# A minibinder against a bacterial SpoU-type methyltransferase domain

The target was a bacterial tRNA/rRNA methyltransferase SpoU type domain-containing protein.

Target sequence: MRTEGLRLLDAAINRGWKPNILTTEEYFEKINKKHQEKIFVSEKEIIKKHMLLPRLEPIIGIGSYPARKKISYKKNIVILFSQDPTNIGSIIRTSRGHDINDFIFVKEAPDPYNLLVLRSSAGSSFGINYCRINDKNLEMLCDHEILTAVAHNGANIKTIKIKKSKNAFVFGHESKGIPERWLKESKKVTIKTKNIESLSVSSAAAIIINQILD

Starting binder sequence: MSEFKKKLKEFAKQKMKQFQELNKKAKPRKGPPKPSVVFQIIFSEGVTLYQNLPPEKKKEFKKLLKEILKFAKEKGIISEEEYKELLKEVE

The predicted pose of the binder on its target:
């Protein structure tokens, strides 16, 4: 696992991550007072050559992936068919902001601890439980209200009635949508829009999760 | 396809040069430099890029990353345990 900059490093360490850290002399004193990890020092220009996000502070954290915690199917769950790290990270952040900590990702998606997902989630990926999608996930959701956004002919999000105490929120691939098997099992919801054909996946996720849970 | 393979070979050569430079210039404040840590910094850059490639390009890049890991293990840069952990990142 890799972090860049101070904020992601702090978020990871506050969750018990024990990285090796490459930084400058300038940042060494600040990091050394706060963190007791292995610290290596080099020049700012050299460190920035090895950064994917070079506008951030010249700080690289490297270490093991956090131990993967299993989902329980006893709480709200988010299922993502997205493969875009920006959308994945944004939806993780929204979900965590509503106390949803259980996620299912497609096999082709970047890891939730990928640097670009970590950036888009603002470090909220730390502390999630997750698995990769499999053939048994749908049957494990039999006690969930399974919800997905559709552009047309779904229930109005403002008037929808949820009969079950826990929800499974399903969000599609940006261009391919949701697999037919999942769509058939979903209660379809529609967000009315004007002047546009549809919302982005991350915007639809924010509206649906907020409306259902608040 | 042969152009993409050529670009991958140049990528690997560049990353080896960057590993050698960083391994020389990085200085520990709390312990001696570890070649495995420097390798992981360079390697993790490649993994992040790999995960964002189109599916049709992932196969060739994945093969290169696995070859790099095997080479690093054979040279003693990373341990067998580190090799197994890093291999999970390219699956």
């Amino acid at each position: 696992m890799r972090t860049e900059g101070l904020r992601l490093l702090d978020a990871a360490i506050n969750r018990g991550w024990k990285p090796n850290i490459l930084t400058t002399e300038e940042y060494f004193e600040k990091i050394n007072k706060k963190h007791q990890e292995k610290i290596f020092v080099s020049e700012k220009e050299i460190i920035k050559k090895h950064m994917l996000l070079p506008r951030l502070e010249p700080i690289i954290g490297i270490g093991s992936y956090p131990a993967r915690k299993k989902i329980s199917y006893k709480k709200n769950i988010v299922i993502l068919f997205s493969q875009d790290p920006t959308n994945i990270g944004s939806i993780i952040r929204t979900s965590r902001g509503h106390d949803i900590n259980d996620f299912i990702f497609v096999k082709e998606a970047p890891d939730p601890y990928n640097l670009l997902v970590l950036r888009s989630s603002a470090g909220s990926s730390f502390g999630i439980n997750y698995c990769r999608i499999n053939d048994k996930n749908l049957e494990m959701l039999c006690d969930h209200e399974i919800l997905t956004a559709v552009a047309h002919n779904g229930a109005n999000i403002k008037t929808i009635k949820i009969k079950k105490s826990k929800n499974a929120f399903v969000f599609g691939h940006e261009s391919k949508g949701i697999p037919e098997r999942w769509l058939k099992e979903s209660k379809k919801v529609t967000i009315k829009t004007k002047n546009i054909e549809s919302l982005s996946v991350s915007s639809a996720a924010a509206i649906i999760i907020n409306q259902i849970l608040d | 396809m042969s152009e993409f393979k050529k670009k991958l070979k140049e990528f690997a050569k560049q990353k080896m040069k960057q590993f050698q430079e960083l391994n020389k210039k990085a200085k520990p404040r709390k312990g001696p430099p570890k070649p495995s840590v420097v390798f992981q910094i360079i390697f993790s850059e490649g993994v992040t890029l790999y995960q964002n490639l189109p599916p049709e390009k992932k196969k060739e890049f994945k093969k290169l990353l696995k070859e790099i890991l095997k080479f690093a293990k054979e040279k003693g840069i990373i341990s067998e345990e580190e090799y197994k952990e890093l291999l999970k990142e390219v699956e």

All structures and effects on binding were predicted by computer rather than measured.

## Helices 1 and 2

The first mutant, Q14->G, removed a side chain in binder helix 1 that had no steady contact with the target. Its affinity was estimated to be close to that of the starting sequence, which remained the parent. G14 made no contact either, suggesting that this position contributed little.

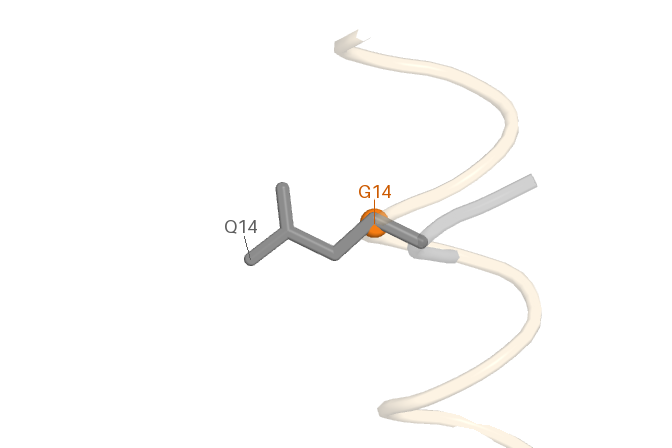
Q14->G, with no target residue near enough to draw; close-ups show old side chains in gray, new ones in orange and target residues in blue. Dashes in these pictures mark polar contacts in a single prediction; a bond that most other predictions lack is treated as absent in the text.

Q40->E altered a helix 2 residue that rested against target I62. The mutant was expected to bind far more avidly and became the parent sequence. E40 still touched I62, while binder R29 and K34 gained contacts with target I39 and F40, respectively. The added negative charge may have suited this lysine-rich target, but no new salt bridge explained the gain.

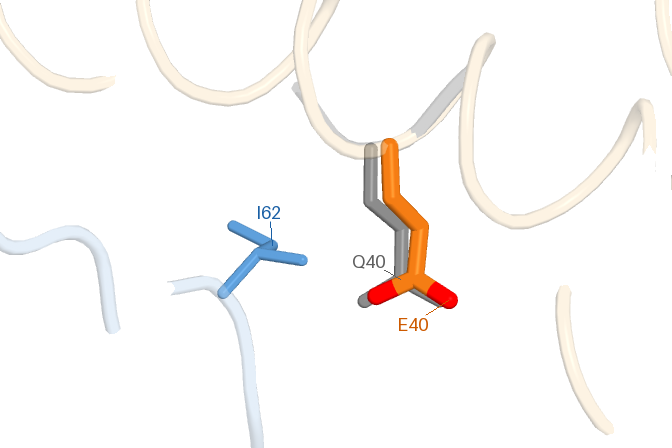
Q40->E beside target I62.

## Helix 1 and the strand

L22->F, P28->V and L49->F were made together. Binder L22 had touched target L22 and H50, P28 in the strand had lain against target F40, and L49 had lacked a steady partner. Set against the parent sequence, the mutant's predicted binding was far inferior. The new side chains kept the same partners, but losses included the backbone hydrogen bond between binder R29 and target I39. Poorer strand pairing was plausible, though no single mutation could be blamed.

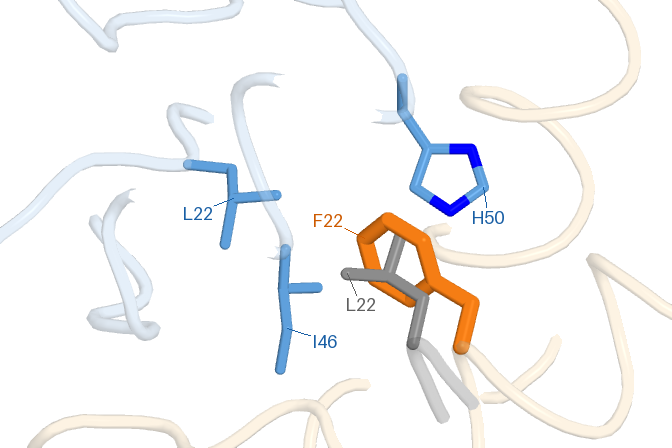
L22->F among target L22, I46 and H50.

Q18->Y replaced a helix 1 glutamine that packed against target H50. It likely made the binder much looser. Y18 touched both K49 and H50 of the target, yet binder K25 lost its backbone hydrogen bond to target S42, and both contacts gained with E40 disappeared. The bulky ring may have shifted the helix and adjoining strand.

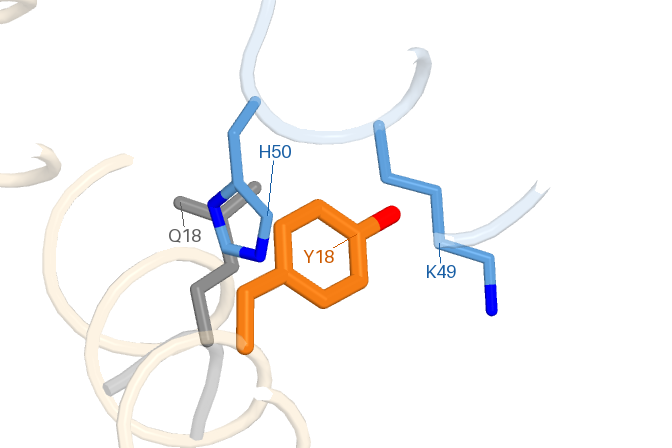
Q18->Y with target K49 and H50.

The next mutant combined K27->Q, P28->V and E45->N. K27 had paired with the backbone of target V41, P28 had touched target F40, and E45 in helix 2 had grazed target R2, H50 and L52. With these in place, the binder was predicted to underperform the parent sequence badly. N45 formed hydrogen bonds to R2 and the H50 backbone, and Q27 kept its pairing, but binder R29 again lost its bond to target I39. The new bonds apparently could not offset the losses.

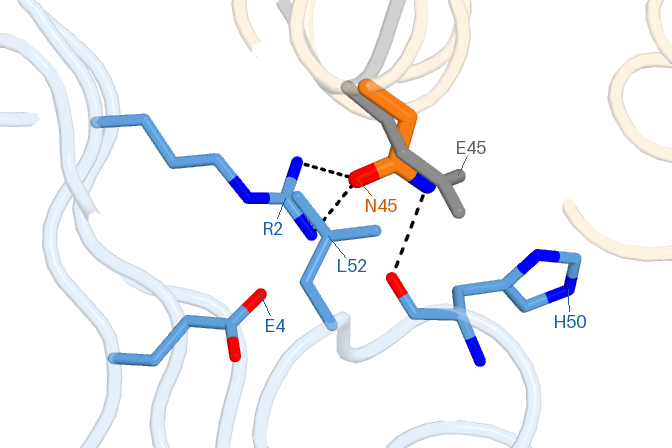
E45->N near target R2, E4, H50 and L52.

P28->S, K58->L and E89->G removed, respectively, the proline on target F40, a helix 3 lysine bonded to the backbone of target E108, and a helix 4 glutamate against target Y65. What they produced in the model was much weaker binding. S28 still met F40, but L58 could not donate the side-chain hydrogen bond, G89 scarcely reached Y65, and binder R29 lost its hold on target I39 and V41. Any of these changes could have contributed.

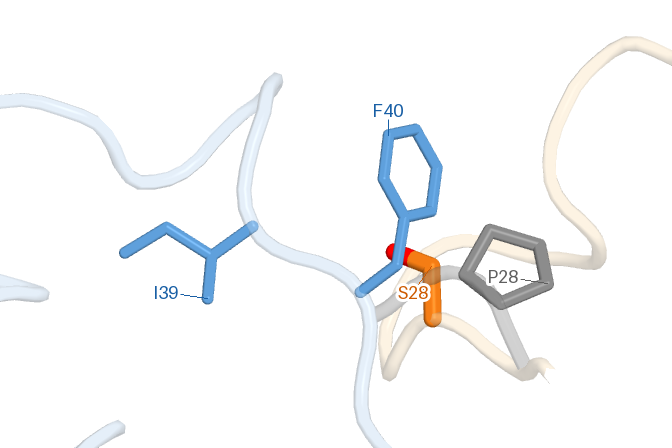
P28->S beside target I39 and F40.

R29->K changed a strand residue that formed a salt bridge with target E25, packed against F28, I39 and V41, and paired with the I39 backbone. Affinity was estimated to be lower than the parent's. Lysine kept the salt bridge and pairing but lost the packing on I39, perhaps because its smaller end covered less surface in this setting.

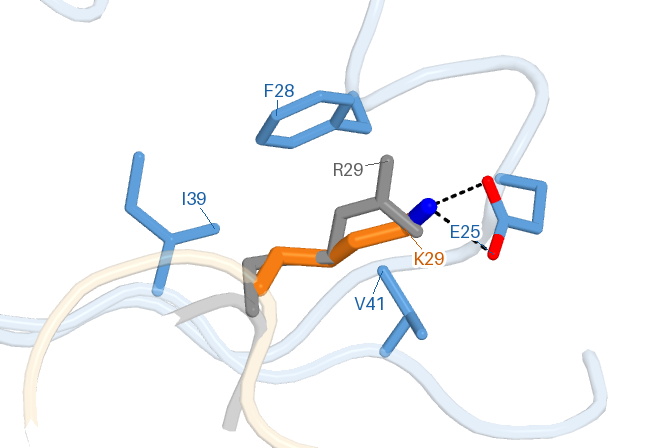
R29->K with target E25, F28, I39 and V41.

## Helix 2 and the neighboring strand

I41->F, E45->L and Q51->N all fell in helix 2. I41 had packed against target L22, I60 and I62, and E45 had brushed R2, H50 and L52. Q51 had touched target P110 and hydrogen-bonded to N114 and the D111 backbone. The mutant was expected to bind far less avidly. No reliable binding arrangement emerged, so the contacts offered no explanation.

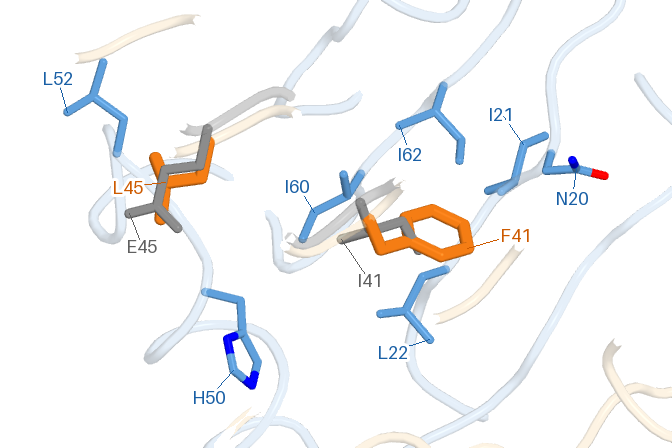
I41->F and E45->L with target N20, I21, L22, H50, L52, I60 and I62.

P28->V was then tested alone, replacing the proline against target F40. Its computed binding was far inferior to the parent's. Valine still touched F40, but binder R29 lost its backbone bond and packing with target I39. Proline's ring restricts the backbone and probably held the strand in a shape suited to pairing. This mutation could have accounted for much of the loss in the earlier mutants carrying it.

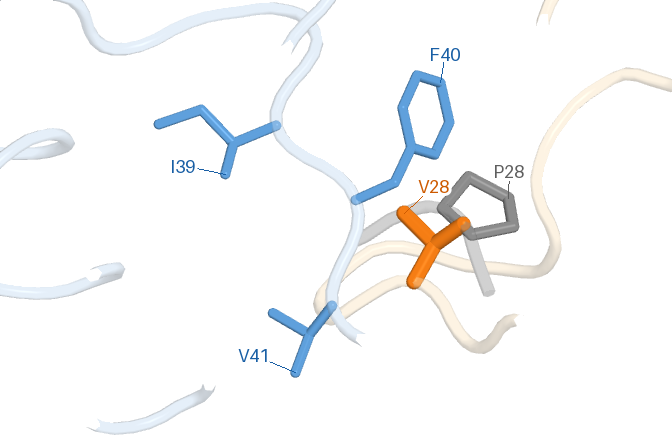
P28->V beside target I39, F40 and V41.

E45->D shortened the glutamate that lightly touched target R2, H50 and L52. It likely made the binder considerably looser. D45 packed against L52, and binder Q51 lost its hydrogen bond to target D111. Holding a charge close to a hydrophobic leucine may have been costly.

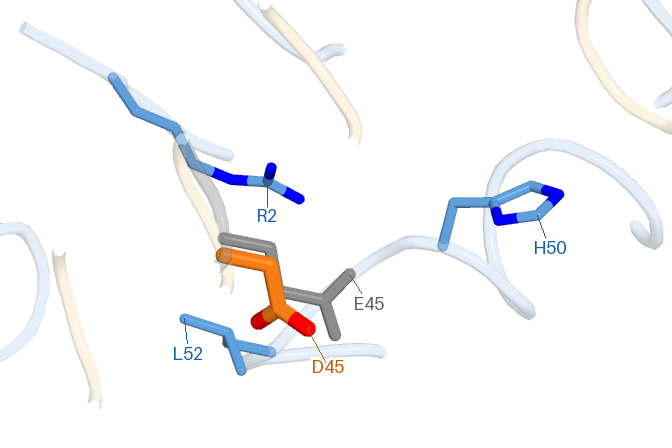
E45->D near target R2, H50 and L52.

Q18->L, K34->W and S44->W replaced residues touching target H50, F40 and R2, respectively, with S44 also supplying a hydrogen bond. The binder was predicted to underperform the parent sequence by a wide margin. It had no dependable pose. Tryptophan in the space of a serine might have crowded R2, but the mutations were not separated.

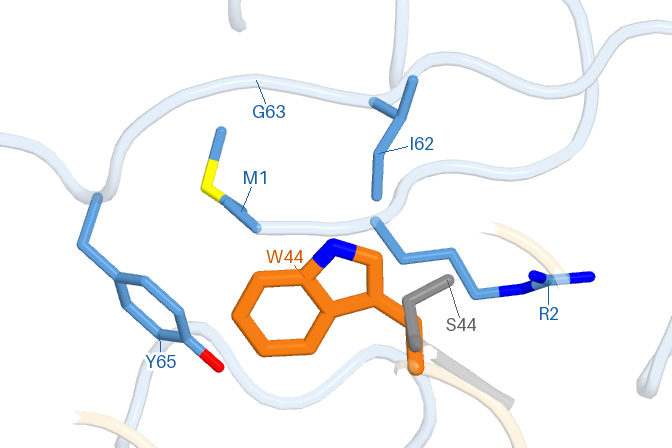
S44->W laid onto the parent's pose, with target M1, R2, I62, G63 and Y65.

Q51->I replaced the glutamine that touched target P110 and bonded to D111 and N114. The predicted result was much weaker binding. Isoleucine packed against P110 and N114 but made neither hydrogen bond, and binder K58 lost its bond to target E108. This target loop seemed to need a polar partner.

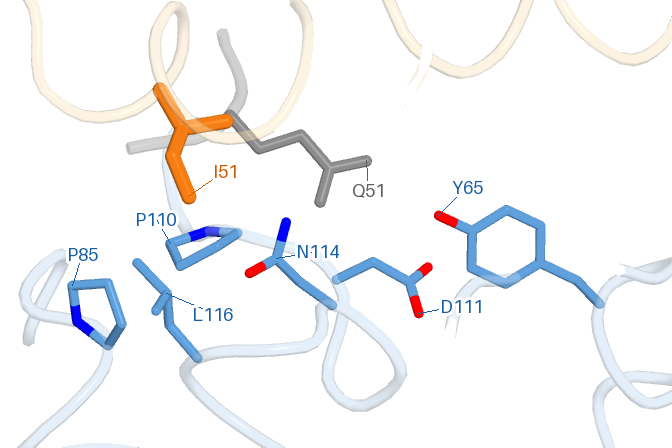
Q51->I among target Y65, P85, P110, D111, N114 and L116.

P28->S, E40->S and L49->N changed the residues on target F40 and I62, along with a leucine that had no steady contact. Affinity was estimated to fall below the parent's. Both serines kept their partners and N49 grazed target L52, but binder R29 again lost its pairing with target I39. This fitted a need for proline, although losing E40 may also have mattered.

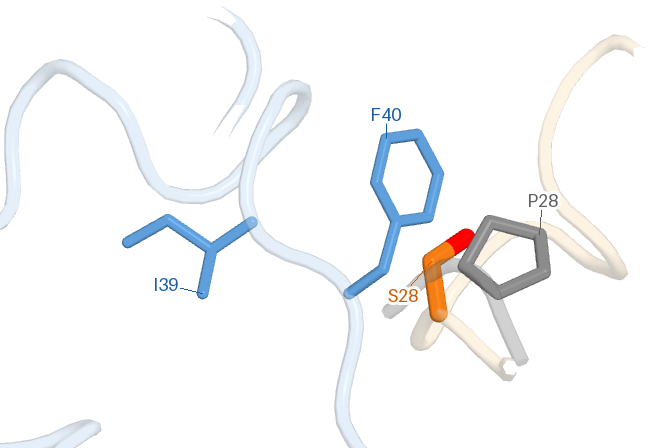
P28->S with target I39 and F40.

L49->V trimmed that same unengaged leucine in helix 2. The mutant was expected to bind much as the parent sequence did and was not retained. V49 also lacked a steady contact, so a smaller hydrophobic residue apparently sufficed.

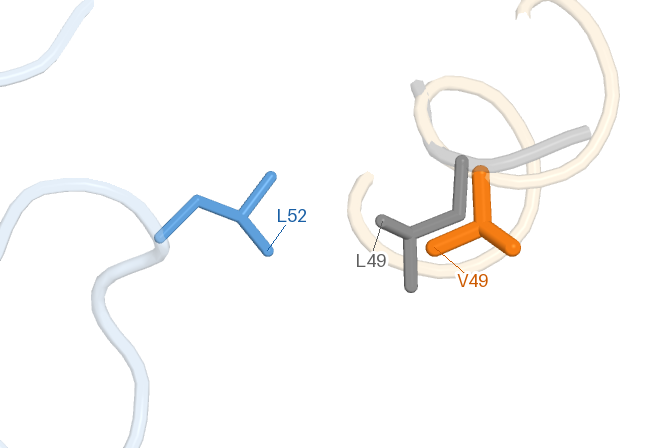
L49->V near target L52.

P28->F, I41->F and Q51->D altered the residues facing target F40, the L22/I60/I62 patch and the P110–N114 loop, respectively. Modelled binding was far inferior to the parent's. F41 added contacts with target N20, I21 and F40, and D51 kept both hydrogen bonds, yet binder R29 lost its pairing with target I39. The missing proline was a plausible cause, though not an isolated one.

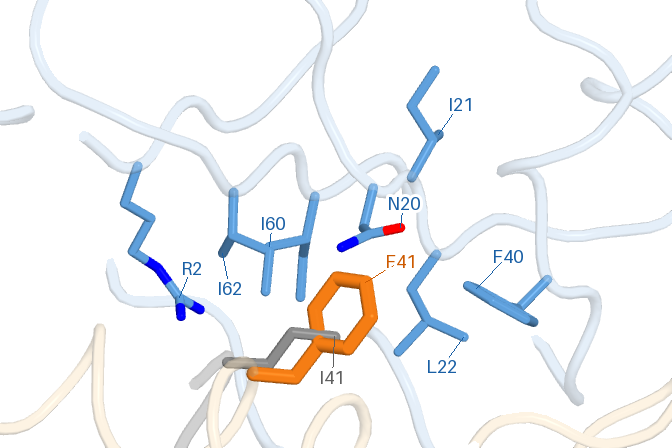
I41->F among target R2, N20, I21, L22, F40, I60 and I62.

## The loops and adjoining residues

A26->Q, Q51->N and E89->D came together. A26, in a binder loop, had skimmed target L22, F40, V41 and S42, while Q51 had held the P110–N114 loop and E89 had touched target Y65. The mutations likely made a far looser binder. No trustworthy pose was obtained, as with the earlier mutant containing N51, but the cause remained unresolved.

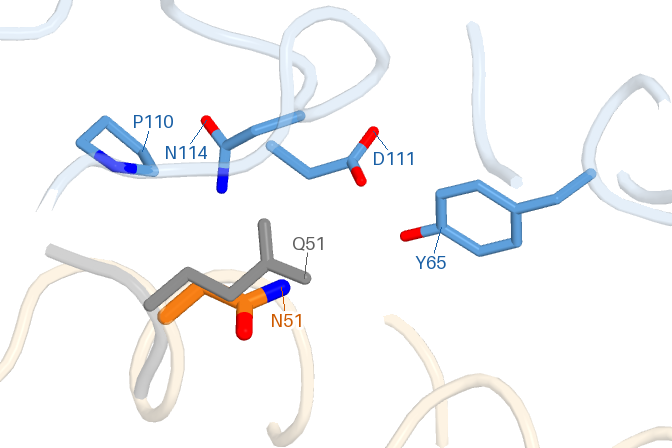
Q51->N with target Y65, P110, D111 and N114.

Another mutant combined R29->K, P32->E and E45->T. R29 had engaged target E25, F28, I39 and V41, loop residue P32 had made no steady contact, and E45 had grazed target R2, H50 and L52. The binder was predicted to outperform the parent sequence and replaced it. K29 kept all the arginine's partners, including I39, E32 brushed target K38, T45 packed against L52, and binder N52 gained a hydrogen bond to target N114. Since R29->K alone had been unfavorable, the gain presumably depended on one or both of its companions. E32 may have complemented the lysine's charge, while threonine offered L52 an uncharged neighbor with a methyl group.

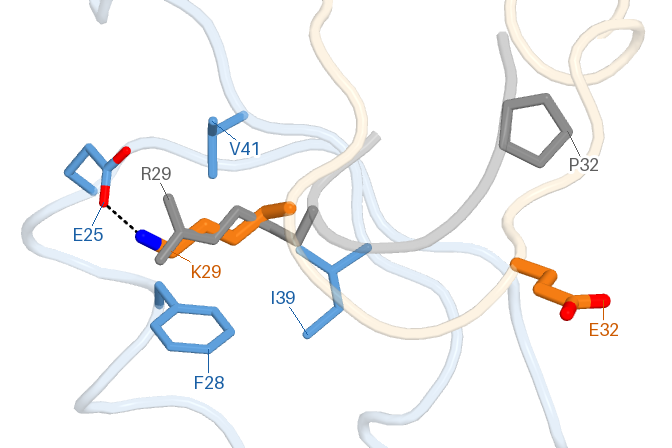
R29->K and P32->E with target E25, F28, I39 and V41.

K25->R changed a helix 1 residue that packed against target I46 and made a backbone hydrogen bond to S42. Predicted binding was essentially unaltered, and the parent sequence was kept. Arginine preserved both contacts and added a salt bridge with target E43, which may have been too exposed to water to help.

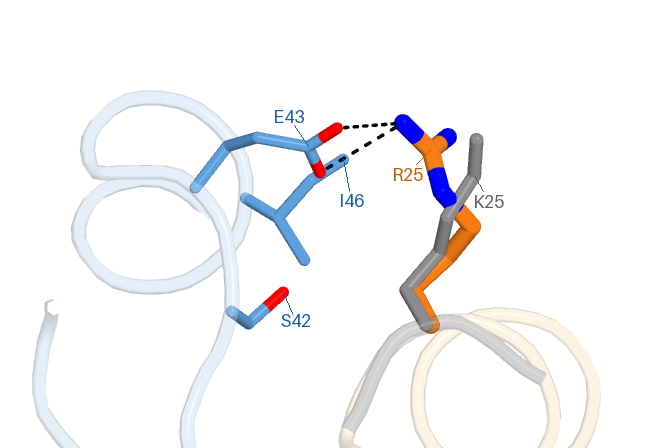
K25->R beside target S42, E43 and I46.

## The interface as a whole

The best design carried Q40->E, R29->K, P32->E and E45->T. It had a confidently modelled interface and was predicted to bind far better than the starting binder.

Final binder sequence: MSEFKKKLKEFAKQKMKQFQELNKKAKPKKGEPKPSVVFEIIFSTGVTLYQNLPPEKKKEFKKLLKEILKFAKEKGIISEEEYKELLKEVE

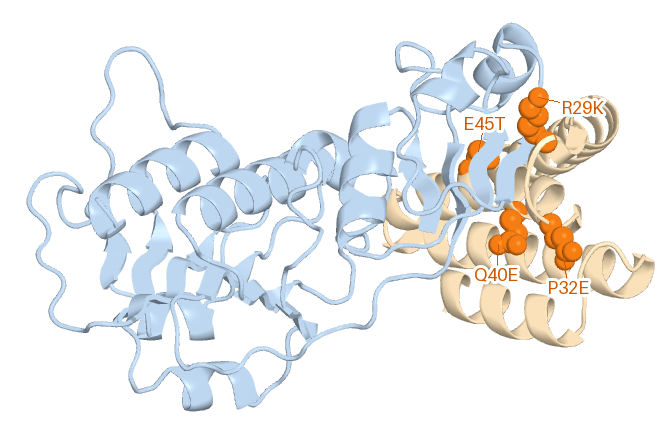
The final complex, with the target in pale blue, the binder in pale orange and side chains differing from the start as orange spheres.

The predictions favored a binder strand paired with target I39–V41, with proline at binder position 28 and a long, positive side chain at 29 reaching target E25. Lysine served there in the company of E32 and T45. In helix 2, they favored glutamate at 40 and hydrogen-bonding glutamine at 51. Binder I41 against target L22, I60 and I62, and the small polar S44 against target R2, were retained but never tested alone. Binder positions 14, 25 and 49 tolerated glycine, arginine and valine, respectively.

The predictions disfavored replacing P28, and placing tyrosine at 18, aspartate at 45 or isoleucine at 51. Extra contacts from large side chains brought no predicted benefit when the strand's hold on the target weakened.